# Minibinder substitutions against a universal stress protein

The target is a universal stress protein from Pseudomonadota.

Target sequence: MAFRKILITVDDDPLAAHAAEVGIALARSLNADVALIHAIDPSLIYSPEAGSVADDIAQHAQQEGARVVADFRARLPAGTSVLQFVRQGRPGQEIVKAAREWPADLIVIGSHGRRGLSRAVLGSVAEEVMRHSPCPVLVVRRA

Starting minibinder, the first template: MVELKVIDERLTGGLKVYLLPNDNPKFLRVLIVPSEDEYAIFQGTPEEIEEMYKSLKRVYEASQ

Structure prediction before any mutation:
């Protein structure tokens, strides 16, 4: 059985971009359907004390997330079925939730790499996803 | 130092695959090393691990 519904995390940083490229290459090779997800951590947006400013920041983050997702959508053929998610919430939780809802049969995410013995050590988002994922998870890293 | 077990290089078609500790009871976790600069950590069943390394091999070989 091949992977047919691949959820790929996307971000515009170079390490996440590489992971998304590998995920897209896998999806093309396997002729799979794709969902792209960008997660916006609310702890990075704003303090609750400044409510009206928080709304503006969240809206801009949503718009930037949509642009990031659209950039990666453009790398897939126009005929490919591609869902596009921009989620505000804890990144690991939102990724797992999207995987359950679609559902996905593979999650592809990037992680900052480590050298030597630390190659096996994952970041907190990747570890949360692997702990709770309903499906297989691929974490891609370039030195 | 993480102590790794090579699963079987013949099954991986030359990719190095190492078994890692894992807390998720549904899956095994492996380190896949397709090149000096690339690696992946994959979590899946044994059958899914086999399919994943075959797929990654194709992707990395096509990147020539």
């Amino acid at each position: 059985m091949a992977f047919r519904k691949i959820l790929i995390t996307v971000d515009d940083d170079p390490l996440a971009a590489h992971a998304a490229e590998v995920g897209i290459a896998l999806a093309r090779s396997l002729n799979a359907d794709v969902a792209l997800i960008h997660a916006i951590d609310p702890s990075l947006i704003y303090s609750p004390e400044a409510g009206s400013v928080a709304d503006d920041i969240a809206q801009h983050a949503q718009q930037e997330g949509a642009r990031v997702v659209a950039d990666f959508r453009a790398r897939l053929p126009a005929g490919t079925s591609v869902l596009q998610f921009v989620r505000q919430g804890r990144p690991g939780q939102e990724i797992v939730k999207a995987a359950r809802e679609w559902p996905a049969d593979l999650i592809v995410i990037g992680s900052h790499g480590r050298r030597g013995l630390s190659r096996a050590v994952l970041g907190s988002v990747a570890e949360e996803v692997m702990r709770h994922s309903p499906c297989p998870v691929l974490v891609v890293r370039r030195a | 130092m993480v102590e790794l077990k090579v699963i079987d290089e013949r099954l991986t078609g030359g990719l190095k695959v190492y078994l890692l500790p894992n807390d998720n009871p549904k899956f095994l976790r492996v380190l896949i090393v397709p090149s000096e600069d690339e690696y992946a950590i994959f979590q899946g069943t044994p059958e899914e691990i086999e399919e994943m390394y075959k797929s990654l091999k194709r992707v990395y070989e096509a990147s020539q």

All structures and binding effects here are computed, and only experiments could confirm them.

## The pairing strand and its neighbors

Q43K with M52V: keep or toss, binding-wise?

Prediction: Toss; binding worsens greatly. On the binder strand that pairs with the target, K43 preserves glutamine's contacts with target M130 and V137. In the helix, M52 reaches target F3, L26, L106 and L138, whereas V52 reaches only L138. Valine probably underfills this hydrophobic patch, though lysine may share the blame.

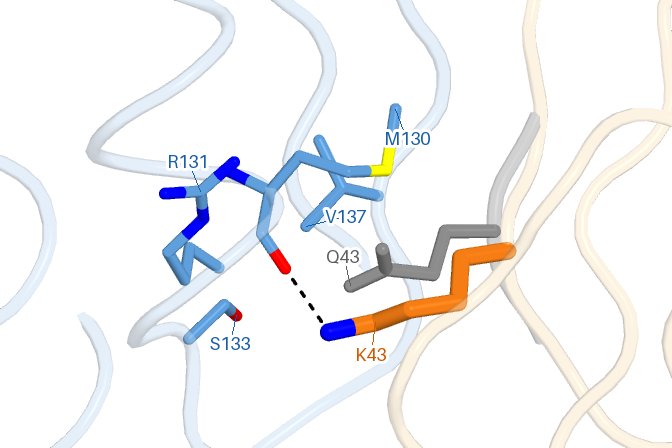
Q43K near target M130 and V137, with the old side chain gray, the new one orange and target residues blue. Throughout, dashed lines are the polar contacts of just the one model drawn; the text goes by what most predictions agree on, which may be fewer bonds.

What is your best estimate: does L20F with G44L strengthen, weaken or preserve binding?

Prediction: Weakens it sharply, by this estimate. The template's loop residue L20 rests on target A120, and strand residue G44 grazes target P136. The added bulk may not fit, but the candidate cannot be placed reliably, so the cause is uncertain.

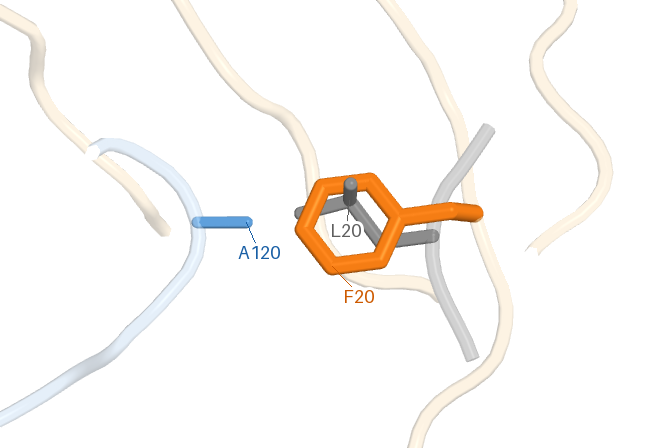
L20F near target A120, with the candidate overlaid on the template's pose.

Does F27L with R58K hurt binding?

Prediction: No, binding is essentially unchanged. Loop residue 27 loses its packing on target C135, and helix residue 58 no longer hydrogen-bonds to target S29. Both contacts seem dispensable here. The template stays.

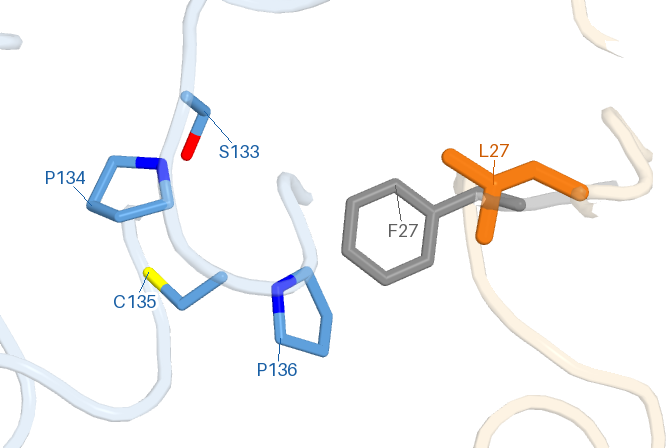
F27L beside target P134, C135 and P136.

Is the candidate with Y39S and S63M predicted to be the better binder?

Prediction: Yes, predicted better, and it becomes the template. S39 gives up tyrosine's contacts with target R114 and R119 but keeps the backbone hydrogen bond to target R141. At the helix end, M63 packs on target V22 where serine had no steady contact, and binder Y60 joins it. This added hydrophobic cover may explain the gain, though neither substitution is tested alone.

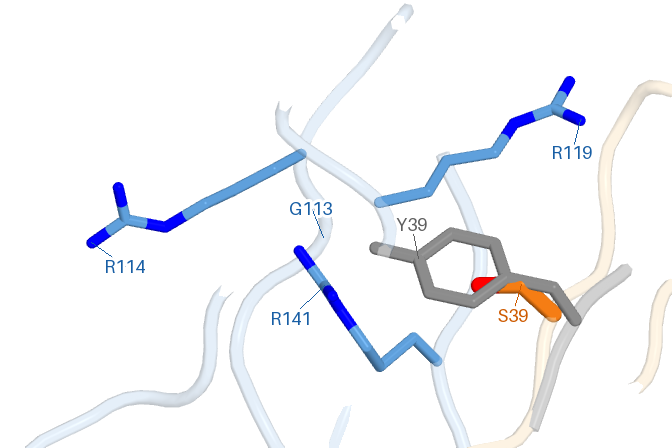
Y39S among target R114, R119 and R141.

## The hydrophobic patch around target L138

Does F42I with Q43E strengthen binding?

Prediction: No, binding gets much weaker. The ring of strand residue F42 spans target F3, P136, V137 and L138; isoleucine retains only L138. E43 loses the hydrogen bond to target M130's backbone, plausibly because a carboxylate cannot donate one as glutamine's amide does.

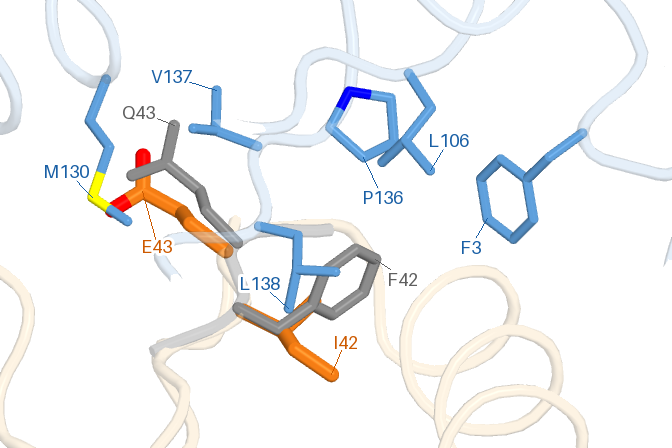
F42I and Q43E near target F3, M130, P136 and L138.

L31H with M52L: keep or toss?

Prediction: Toss; binding worsens substantially. Strand residue 31 stops packing on target R119. L52 still touches target F3 and L26 but misses L106 and L138, suggesting that methionine's flexible, unbranched chain reaches places leucine cannot.

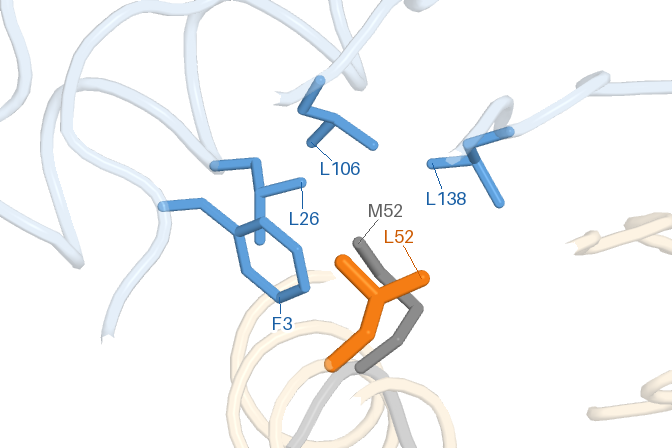
M52L facing target F3, L26, L106 and L138.

Would you estimate that F42L with E48I strengthens, weakens or preserves binding?

Prediction: Weakens it, by this estimate. Helix residue I48 packs on target F3 and P136 just as glutamate did. L42, like isoleucine earlier, holds only target L138, so losing the broad aromatic face is the likelier cause.

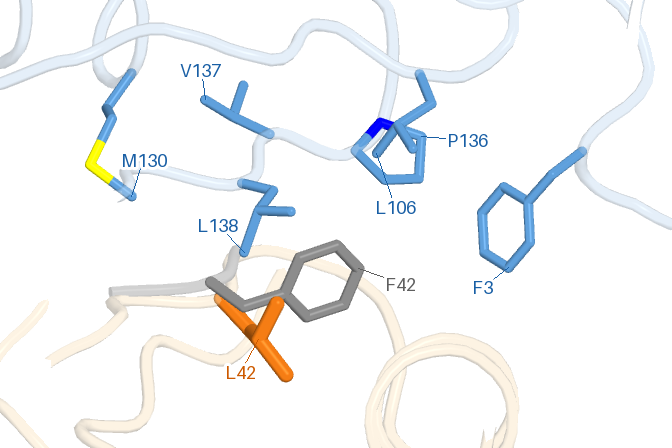
F42L near target F3, P136, V137 and L138.

## Around target M130 and along the binder helix

Does R29I with Q43F hurt binding?

Prediction: Yes, it hurts binding badly. Strand residue I29 still packs on target M130 but cannot form arginine's salt bridge with target E127. F43 keeps its backbone pairing with target V137 while losing both packing and hydrogen bonding to M130. Removing polar partners from this site may be costly.

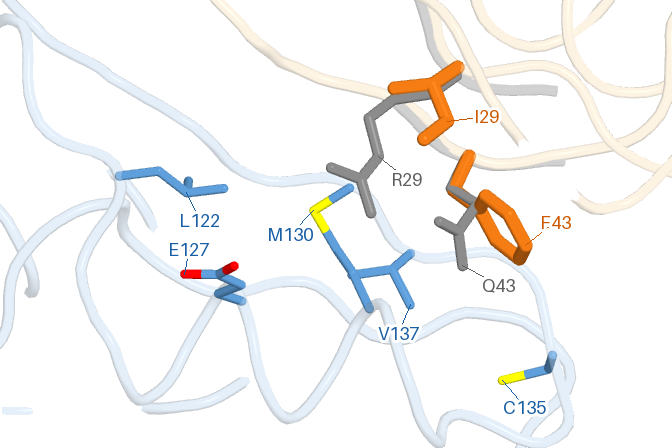
Q43F and R29I near target E127, M130 and V137.

Is the candidate with P34L and S55L predicted to bind better?

Prediction: Yes, predicted better, and both substitutions carry forward. Strand position 34 has no stable target contact either way. In the helix, S55 only brushes target L26 and L30, while L55 packs against them. Matching leucine to these nonpolar neighbors is the clearest explanation, although P34L could act indirectly.

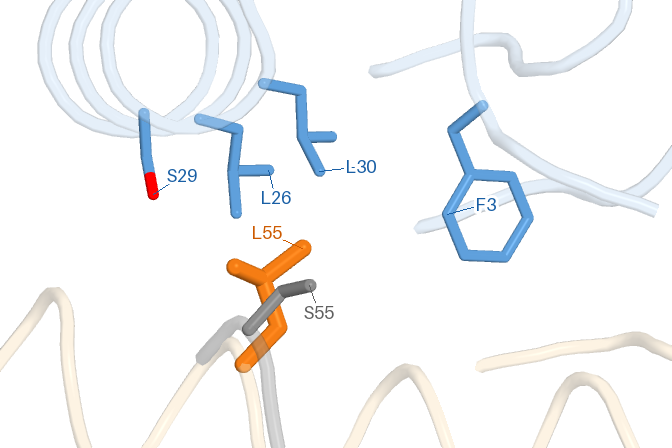
S55L beside target L26 and L30.

Does E51W with M52R strengthen binding?

Prediction: No, binding gets far weaker. W51 abandons glutamate's packing on target F3 and merely grazes target L30. R52 touches target A2 and F3 but leaves L106 and L138, probably because its charge is poorly suited to that hydrophobic surface.

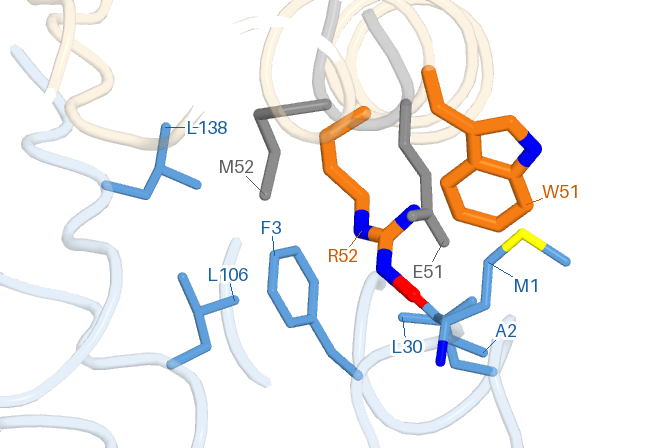
M52R and E51W near target F3, L30, L106 and L138.

## The binder's N-terminus and the edges of the pairing strand

T12I with E36P: keep or toss?

Prediction: Keep; binding improves, making this the template. Neither I12, in a strand, nor P36, in a loop, steadily touches the target, and E36's backbone hydrogen bond to target R119 disappears, as does binder R29's salt bridge. However, binder V2 gains backbone pairing with target L122 and packing on E127, and binder E3 packs on R119. The effect seems indirect, perhaps through proline stiffening the loop.

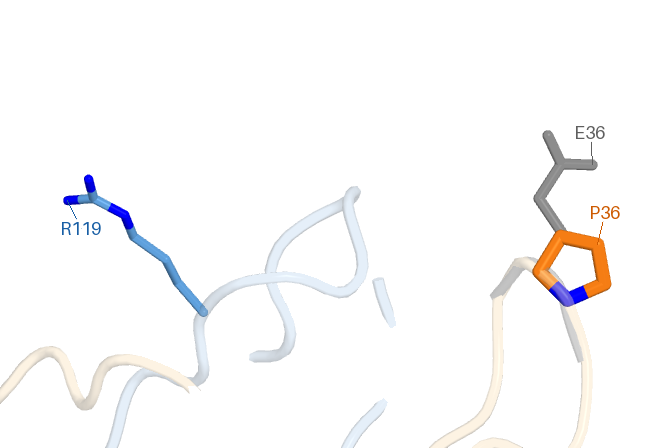
E36P near target R119.

By your best estimate, does V6F with F27G strengthen, weaken or preserve binding?

Prediction: Weakens it, by this estimate. Loop residue V6 packs on target S118 and hydrogen-bonds to its backbone; F6 lies against target L117 instead. G27 loses the packing on target P134, C135 and P136. Since F27L was tolerated earlier, the disturbed N-terminus may matter more, though glycine could also loosen its loop.

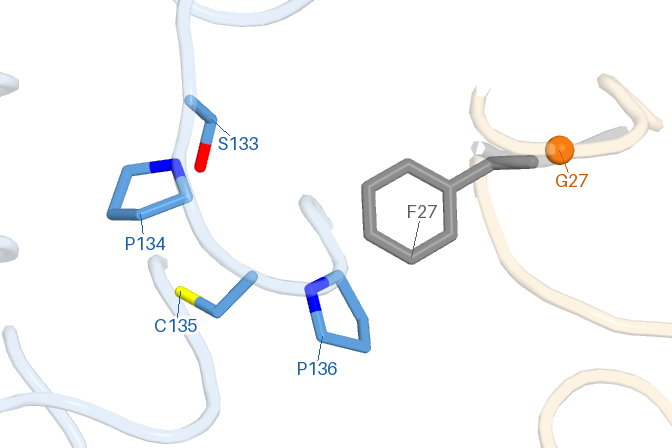
F27G beside target P134, C135 and P136.

Does V6P with S39F hurt binding?

Prediction: Yes, it hurts binding. Proline has no backbone NH to donate, and P6 loses hold of target S118. F39 retains backbone pairing with target R141 but lacks the additional hydrogen bond that serine makes to it in this template. Either loss could contribute.

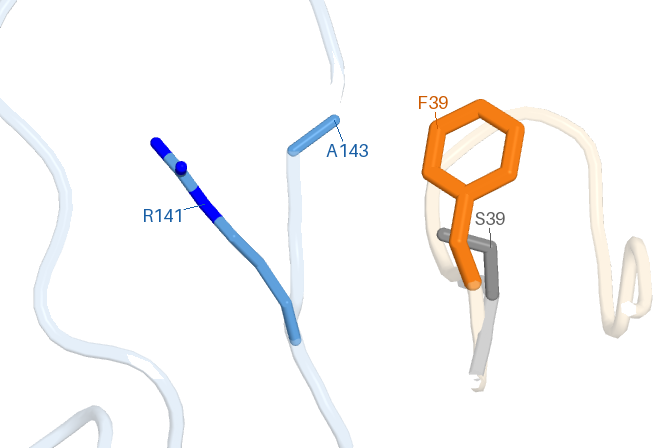
S39F near target R141 and A143.

Is the candidate with E3D and L31F predicted to be the stronger binder?

Prediction: No, predicted worse. E3, in the first strand, forms salt bridges with target R114 and R119. Aspartate keeps the charge but seems too short to make them. L31 now only skims target R141, and F31 adds packing on target A120, but binder I41 loses A120 and binder V6 loses target S118.

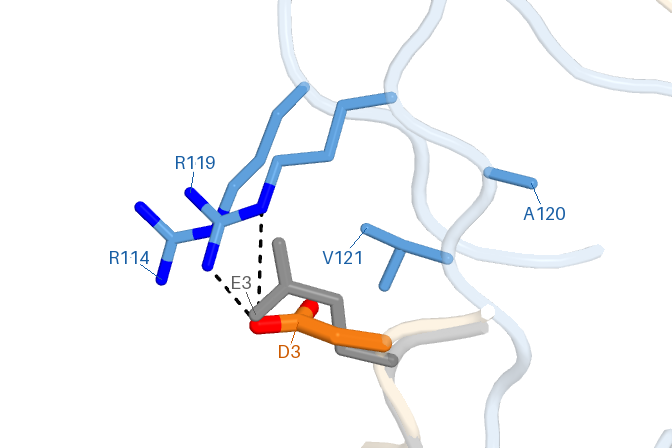
E3D near target R114 and R119.

Does S39F with V59I strengthen binding?

Prediction: No, binding gets weaker. Helix residue I59 covers target A25 and L26 as valine did. F39 again lacks serine's extra hydrogen bond to target R141, and binder V6 detaches from target S118. With the earlier gain involving Y39S, this suggests that position 39 suits a small polar residue better than a ring.

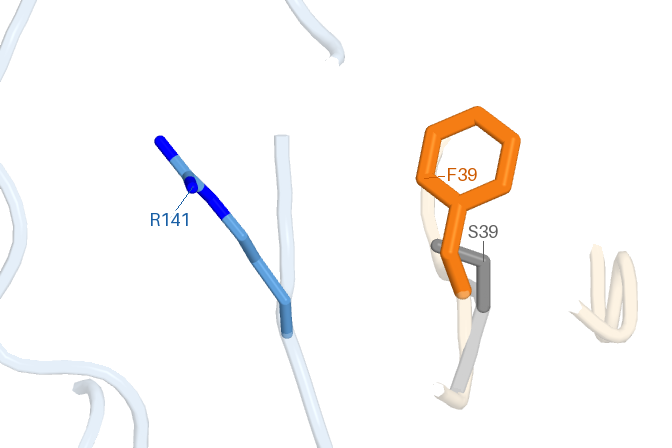
S39F beside target R141.

E3R with L20M: keep or toss?

Prediction: Toss; binding worsens. R3 replaces the partner of target R114 and R119 with a like charge and makes no lasting contact, while M20 loses target A120. Binder V2 and L4 also lose backbone pairing with target L122 and A120, so charge repulsion may be unseating the first strand.

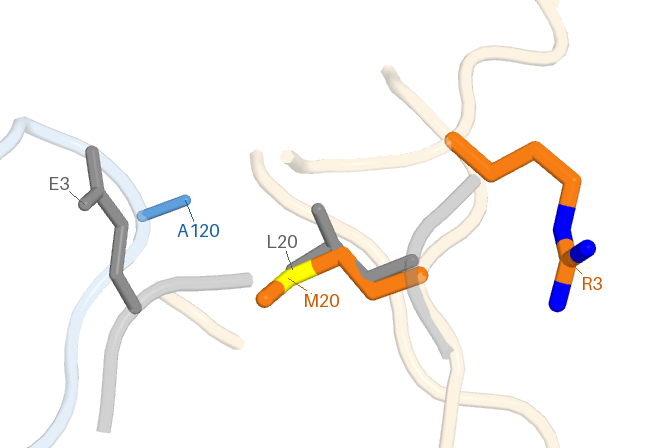
E3R and L20M with target A120, showing the template overlaid on the candidate's pose.

What is your estimate for E38V with F42Y: stronger, weaker or preserved binding?

Prediction: Weaker, by this estimate. Y42 keeps phenylalanine's packing partners, but strand residue V38 loses glutamate's hydrogen bond to target H18 and salt bridge with target R142. That polar loss is the more visible cause, though a cost from tyrosine's hydroxyl cannot be excluded.

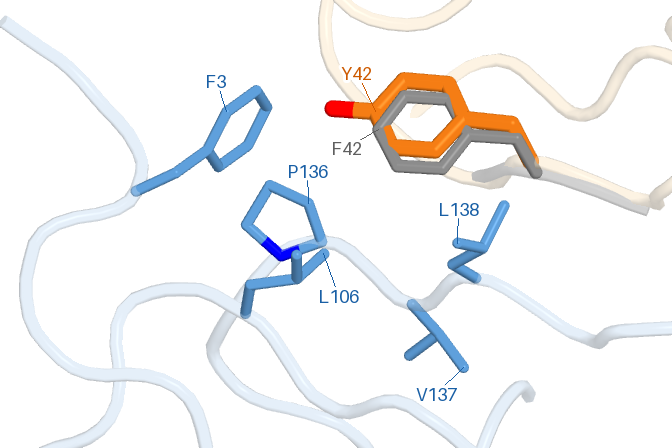
F42Y against target F3, P136, V137 and L138.

Does F27Y with I41V hurt binding?

Prediction: No, binding is essentially unchanged, and the template stays. Y27 packs only on target C135. In the pairing strand, V41 keeps its backbone bond to target V139 and its packing on M130, exchanging target A120 and R141 for L122. Either branched hydrophobic residue seems to fit.

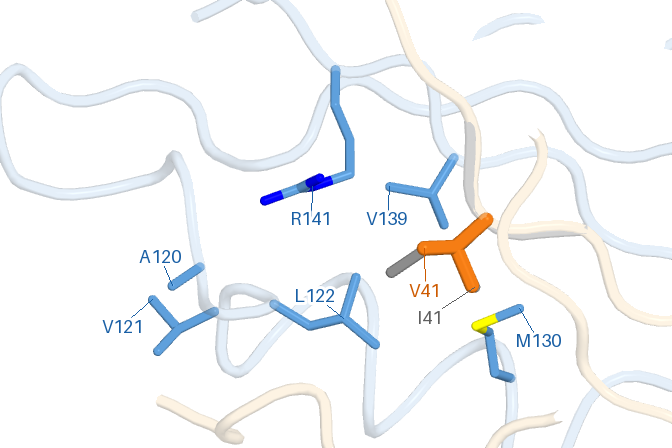
I41V among target A120, L122, M130, V139 and R141.

## The whole interface

The best design carries T12I, P34L, E36P, Y39S, S55L and S63M. It is predicted to bind far better than the starting minibinder, with a confidently modelled interface.

Final sequence: MVELKVIDERLIGGLKVYLLPNDNPKFLRVLIVLSPDESAIFQGTPEEIEEMYKLLKRVYEAMQ

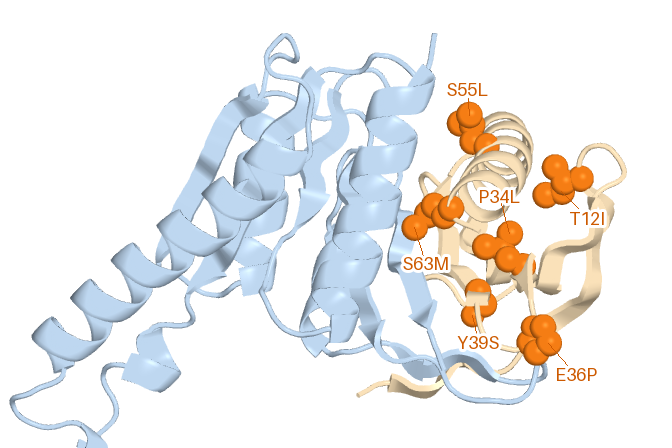
The final complex, with the target pale blue, the binder pale orange and side chains that differ from the start as orange spheres.

The predictions favor a binder strand whose positions 39, 41 and 43 pair with the backbone of target R141, V139 and V137. Along it, they favor an acid at 38, a small polar residue at 39, isoleucine or valine at 41, phenylalanine at 42 and glutamine at 43. In the helix, they favor methionine at 52 reaching target L106 and L138, leucine at 55 against target L30, and methionine at 63 over target V22. At the N-terminus, they favor backbone pairing with target S118, A120 and L122, with glutamate at binder position 3 and valine at 6.

Because the substitutions come in pairs, individual preferences remain inferences. Binder positions 27 and 58 appear to tolerate conservative changes. The predictions argue against branched or charged residues at 52, aliphatic residues at 42, replacing Q43 or L20, a ring at 39, and a shorter or positively charged side chain at 3.